Client: The target is a co-chaperone DjlA N-terminal domain-containing protein from Bacillota: MEINEILISEEARRSFLIGLVFLSKADGNIDESEKYFFQNAASSLALSDESTLDLNACWEKKEMPDLSFPDRTSKIFFLREAIQLSYVSGGFSENERIFIQETAIHLGISPSILTAIEEWVIAGMVWKNNGDDLLEMEG

The starting design is an 83-residue minibinder: DEEEEEEEELEILFELFKSLFPKDFRFFLKNGDGSISFTELFKITKKAYRAFKKYAKKSGINYEELKSLFKKFLRILFKLFLQ

How does it sit?

Consultant: Binder helices 3 and 4 cover target Y36 and F37, with binder F38 reaching target F16, L17 and L20. Helix 2 forms salt bridges with target D132 and E136. All structures and binding outcomes here are predictions, with no measured affinities behind them.

Client: What about these binder replacements: N to S at position 31, Y to E at position 63 and K to E at position 67?

Consultant: They are predicted to be neutral. Binder E63 loses tyrosine's hydrogen bond and packing with target E32, while E67 still touches target Y36. That edge contact seems dispensable, and the start remains the running best.

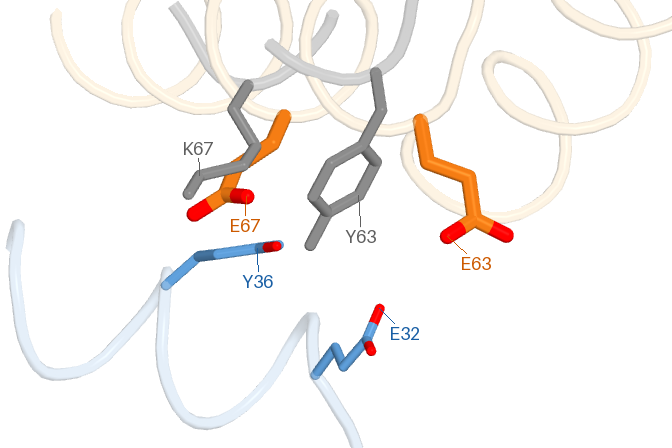
Replacements at binder positions 63 and 67 near target E32 and Y36, with old side chains gray, new ones orange and target residues blue. The close-ups each come from a single predicted structure, whose polar contacts are dashed; some don't hold up in repeat predictions, and the text doesn't count them.

Client: And I to V at position 36, L to M at position 41 and F to Q at position 78?

Consultant: That variant is expected to hurt. Binder M41 still meets target F37, but Q78 keeps only target S44, now hydrogen-bonded, and abandons F37, N40 and A41. A polar amide probably covers this patch less well than a ring.

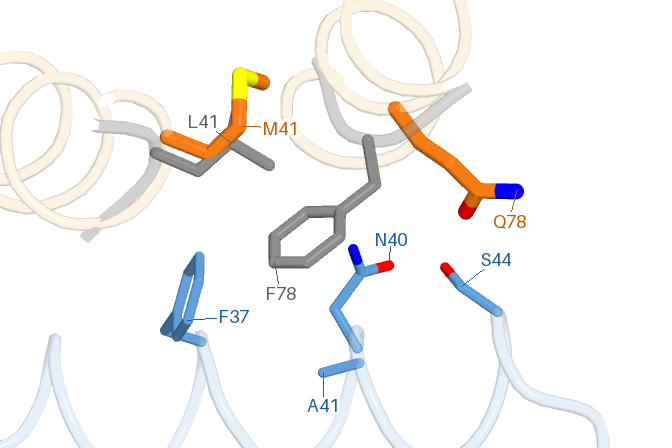
Replacements at binder positions 41 and 78 beside target F37, N40, A41 and S44.

Client: Suppose we take D to P at position 33, T to S at position 39 and F to W at position 42.

Consultant: The prediction is neutral, so nothing carries forward. Binder W42 adds packing on target F38, while S39 lacks threonine's hydrogen bonds to target E81. Gains and losses may cancel.

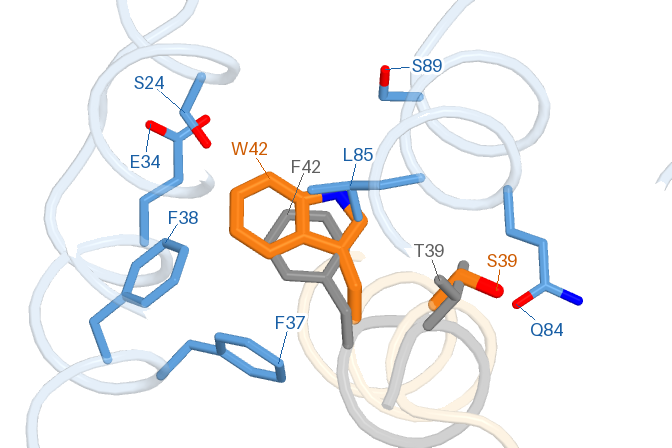
Replacements at binder positions 39 and 42 near target E34, F37, F38 and L85.

Client: How about G to P at position 32, T to S at position 39 and Y to F at position 49?

Consultant: This is predicted to be beneficial and becomes the running best. Binder P32 gains packing on target G124 and W127, and D33 pairs with target R80. Binder S39 and F49 lose hydrogen bonds to target E81 and E32 respectively, so the gain may come from the loop, though no replacement is isolated.

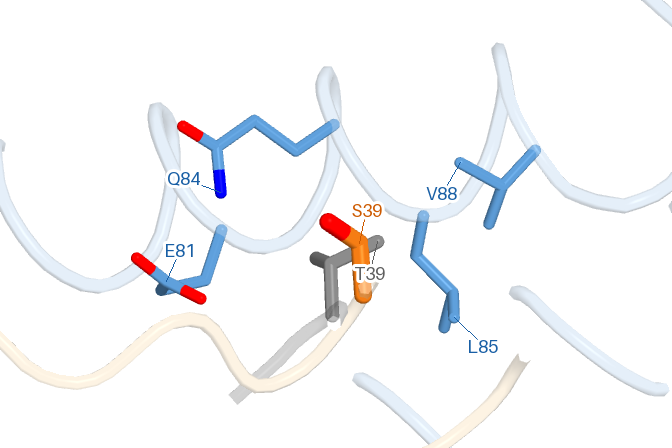
T to S at position 39, beside target E81, Q84, L85 and V88.

Client: From there, R to F at position 26, F to Y at position 27, K to Q at position 30 and F to M at position 38?

Consultant: Together they are expected to hurt. Binder F26 cannot keep arginine's salt bridges to target D132 and E136, and Y27 leaves target W127 and K128 for L135. Binder Q30 and M38 largely preserve their contacts, which points toward helix 2.

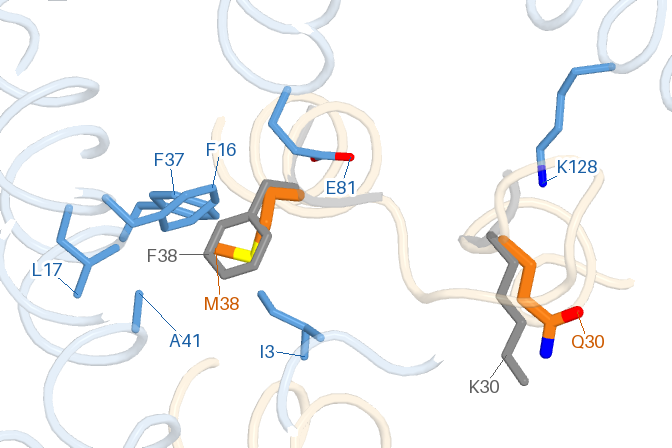
Replacements at binder positions 30 and 38, with target I3, F16, F37 and K128.

Client: What of F to M at position 21, F to R at position 27, S to K at position 35 and S to T at position 37?

Consultant: These are expected to help, and all enter the running best. Binder R27 forms a salt bridge with target D132, which binder R26 releases, and a hydrogen bond with target N129. Binder K35 pairs with target E2, and T37 hydrogen-bonds to target Q84. Positive charges plausibly suit these acidic surroundings.

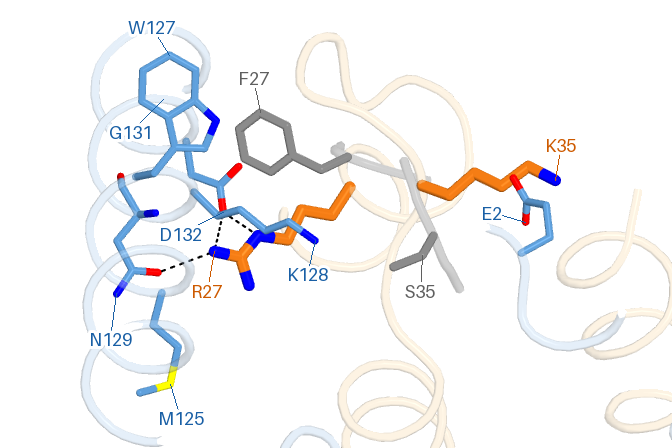
Replacements at binder positions 27 and 35 near target E2, K128, N129 and D132.

Client: Then N to S at position 31, F to Y at position 49 and F to Y at position 81?

Consultant: A neutral result is predicted, leaving the running best in place. Binder Y49 regains its hydrogen bond to target E32, and Y81 settles against target I3. Either ring seems acceptable at position 49.

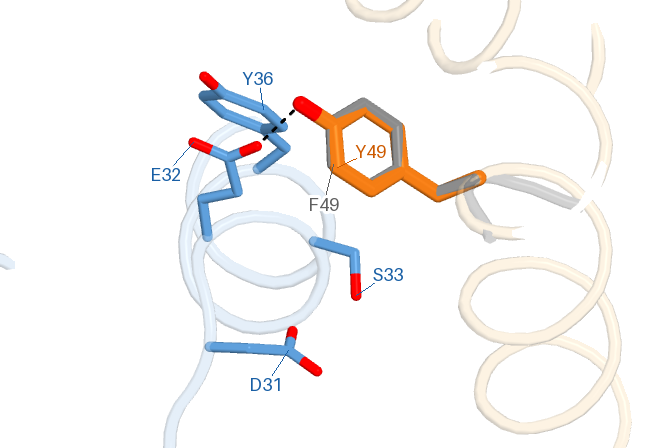
F to Y at position 49, beside target E32, S33 and Y36.

Client: Consider R to F at position 27, S to E at position 39, L to S at position 41 and L to H at position 82.

Consultant: That is predicted to be strongly deleterious. Binder S39 hydrogen-bonds to target E81 in the running best, whereas E39 brings a like charge close, probably repelling it. Binder F27 loses the salt bridge to target D132, and S41 and H82 only graze target F37 and S44 respectively.

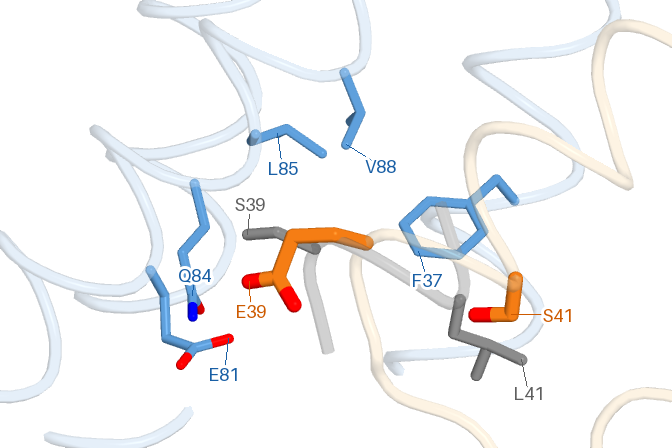
Replacements at binder positions 39 and 41 near target F37, E81 and L85.

Client: And D to P at position 33, K to F at position 35, F to Y at position 42 and F to L at position 70?

Consultant: Expect these to hurt badly. Binder F35 forfeits the salt bridge to target E2, L70 loses target Y36, and P33 loses target W127. Binder Y42 gains a hydrogen bond to target E34 but leaves target F38. Any of these losses could matter.

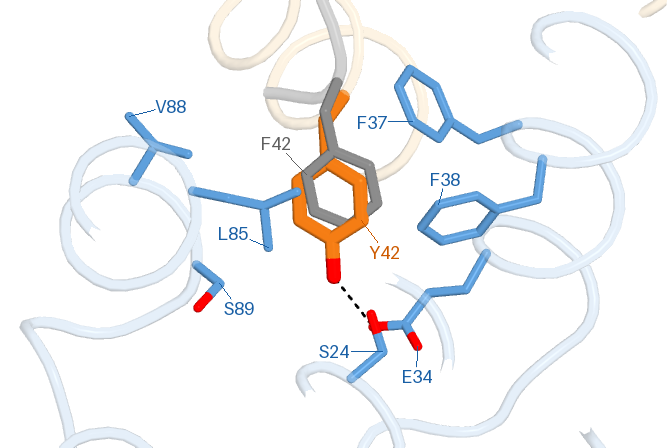
F to Y at position 42, among target E34, F37, F38, L85 and S89.

Client: What about R to A at position 26, K to R at position 35 and L to I at position 41?

Consultant: The variant is predicted to be strongly deleterious. Binder R35 stays positive yet loses both the salt bridge to target E2 and the backbone hydrogen bond to target K128, suggesting that shape matters alongside charge. Binder I41 still touches target F37, and A26 removes only marginal contacts.

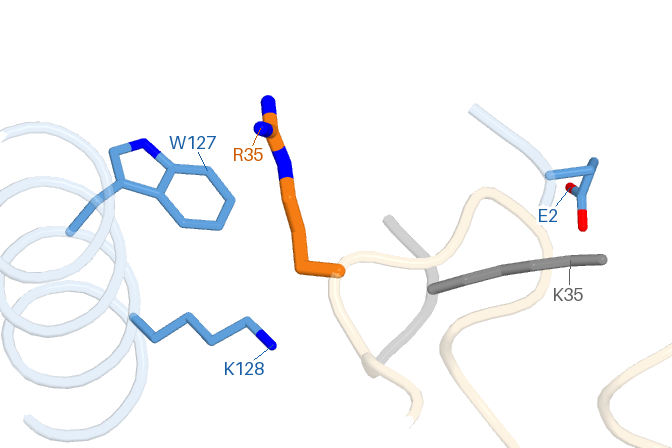
K to R at position 35, near target E2, W127 and K128.

Client: Now K to Y at position 23, R to W at position 27, L to N at position 41 and F to V at position 49?

Consultant: They are expected to hurt greatly, and no reliable placement emerges, so new contacts are unknown. The replaced side chains supplied salt bridges to target E136 and D132 and packing on target F37 and Y36.

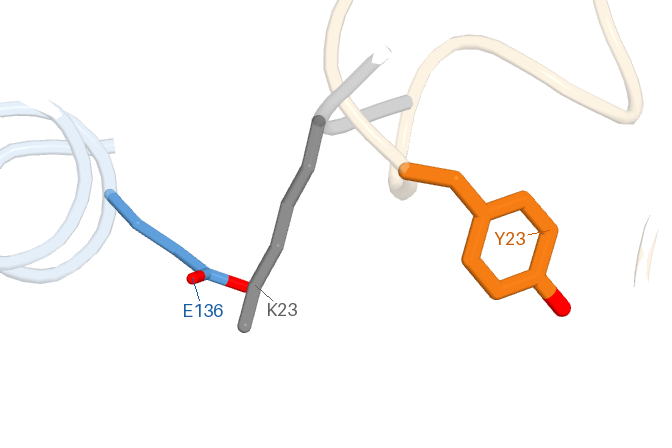
K to Y at position 23 near target E136, with the variant laid onto the earlier design's pose.

Client: How do P to I at position 32, F to T at position 42, K to R at position 43 and K to Y at position 71 fare?

Consultant: They are predicted to be highly deleterious. Binder T42 keeps target F37 and L85 but loses E34 and F38, probably being too small for that space. Binder I32 also loses target L135, Y71 shifts from target Y36 to N40, and R43 stays on target V88.

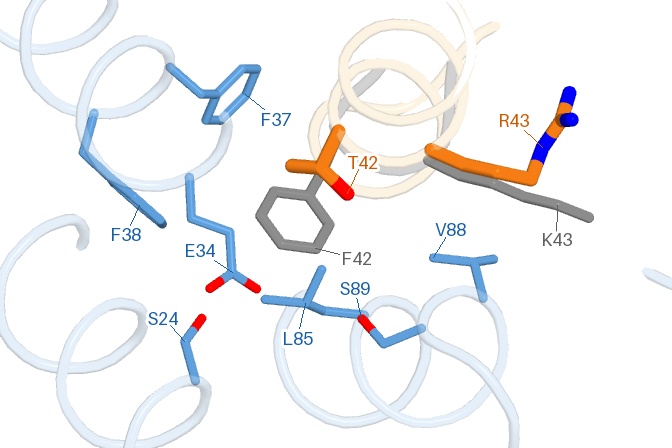
Replacements at binder positions 42 and 43 near target E34, F37, F38, L85 and V88.

Client: And K to E at position 35, T to P at position 37, F to H at position 38 and K to L at position 71?

Consultant: This set is expected to hurt severely, and its binding arrangement is too uncertain to read. Plausibly, binder E35 repels target E2, P37 cannot keep the hydrogen bond to target Q84, and H38 is too polar for the pocket around target F16 and L20.

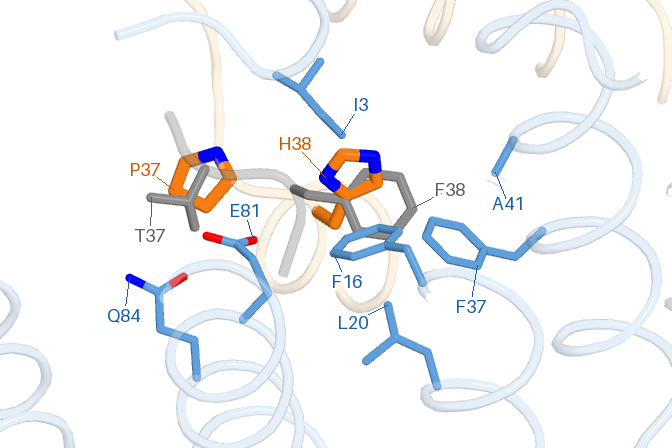
Replacements at binder positions 37 and 38, with target F16, L20, F37 and Q84.

Client: What about F to L at position 28, K to A at position 30 and P to G at position 32?

Consultant: These are predicted to be beneficial, giving a new running best. None of the new residues steadily touches the target, and binder G32 gives up proline's contact with target L135. Elsewhere, binder R26 regains target D132 and E40 packs against target Q84. The loop may settle differently, but the contacts do not establish why.

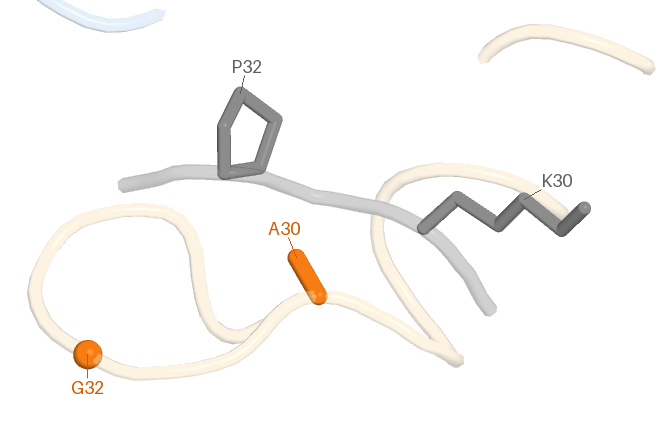
P to G at position 32 and K to A at position 30, with the old binder laid onto the new pose.

Client: From that design, F to V at position 38, S to V at position 39 and F to M at position 78?

Consultant: The variant is expected to hurt considerably. Binder V38 keeps target F16 and F37 but loses I3, L17, L20 and A41, probably underfilling the pocket. Binder V39 loses the hydrogen bonds to target E81, and M78 misses target S44.

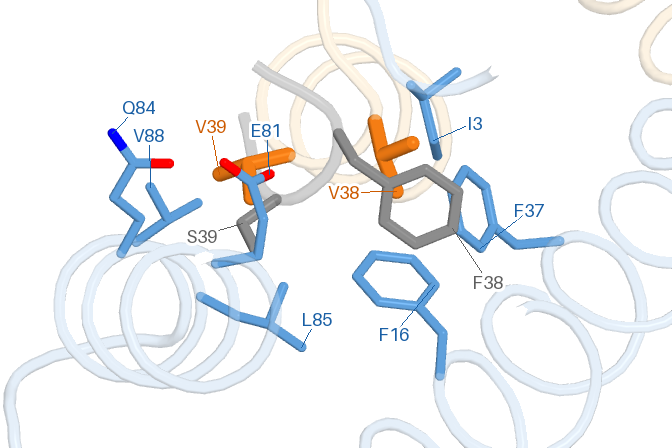
Replacements at binder positions 38 and 39 near target I3, F16, F37 and E81.

Client: And R to K at position 26, S to A at position 39 and R to S at position 75?

Consultant: These come out neutral in the predictions and are not kept. Binder A39 retains the backbone hydrogen bond to target E81, so serine's hydroxyl appears optional. Binder K26 loses the salt bridges to target D132 and E136, while S75 gains a backbone hydrogen bond with target N40.

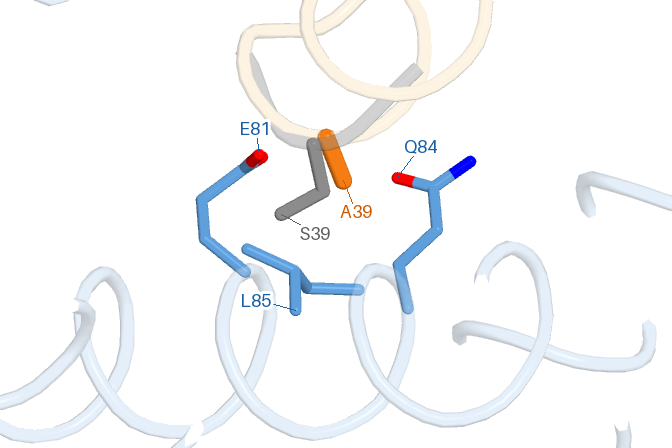
S to A at position 39, beside target E81, Q84 and L85.

Client: What of Y to F at position 63, F to E at position 70 and F to Y at position 78?

Consultant: The combination is predicted to be strongly deleterious. Binder Y78 keeps its packing and hydrogen-bonds to target F37's backbone, but charged E70 scarcely reaches target Y36. Binder F63 loses target E32, a loss tolerated earlier, so position 70 is the likelier cause.

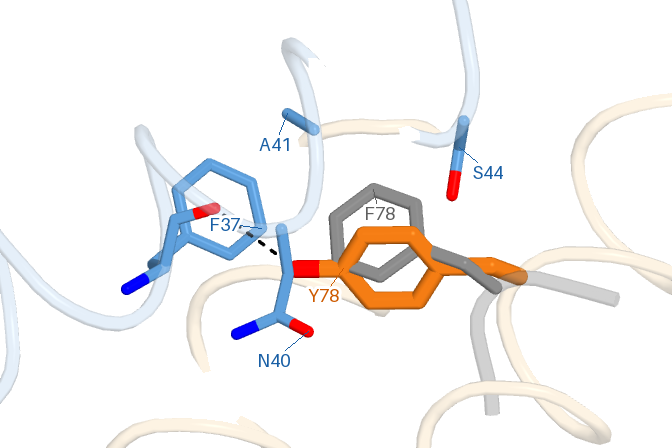
F to Y at position 78, beside target F37, N40, A41 and S44.

Client: And D to L at position 33, K to M at position 43, K to N at position 46 and L to N at position 74?

Consultant: They are expected to hurt. Binder N46 trades the salt bridge to target E34 for a hydrogen bond to target S33, and polar N74 loses target Y36; both probably contribute. Binder L33 moves from target W127 to L135, while M43 keeps target V88.

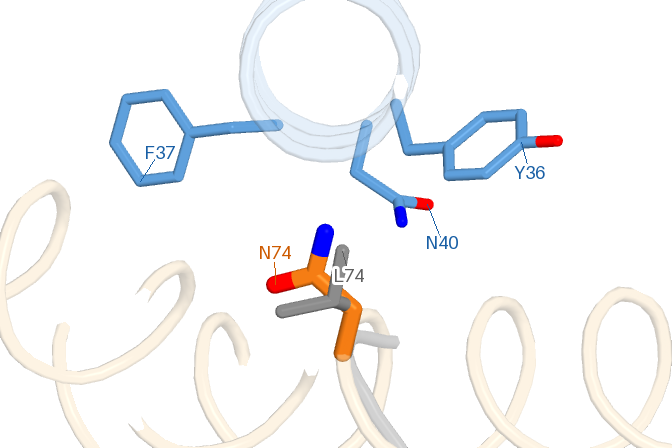
L to N at position 74, near target Y36, F37 and N40.

Client: Which design is best overall?

Consultant: The running best completed by the replacements at positions 28, 30 and 32 is predicted to bind far better than the start, with a confidently modelled interface: DEEEEEEEELEILFELFKSLMPKDFRRLLANGDGKITFSELFKITKKAFRAFKKYAKKSGINYEELKSLFKKFLRILFKLFLQ

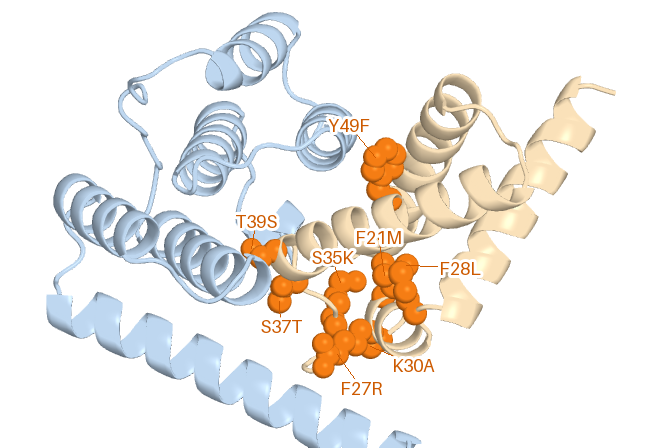
The final complex, with the target pale blue, the binder pale orange and side chains differing from the start as orange spheres.

Client: What does this target want from a binder?

Consultant: The predictions favor a hydrophobic center: binder F38 in the pocket around target F16 and L20, a large ring at position 42, and L41 and F78 against target F37. Binder F49, F70 and L74 cover target Y36, with tyrosine also acceptable at 49. Position 39 suits a small residue such as serine or alanine beside target E81, and T37 engages target Q84. Around this center, they favor binder R27, K35 and K46 facing target D132, E2 and E34 respectively.

They disfavor shrinking the central rings, making the nonpolar contacts polar, placing an acid at position 39 and replacing K35, even with arginine. Since replacements always come in groups, each single-position preference remains an inference.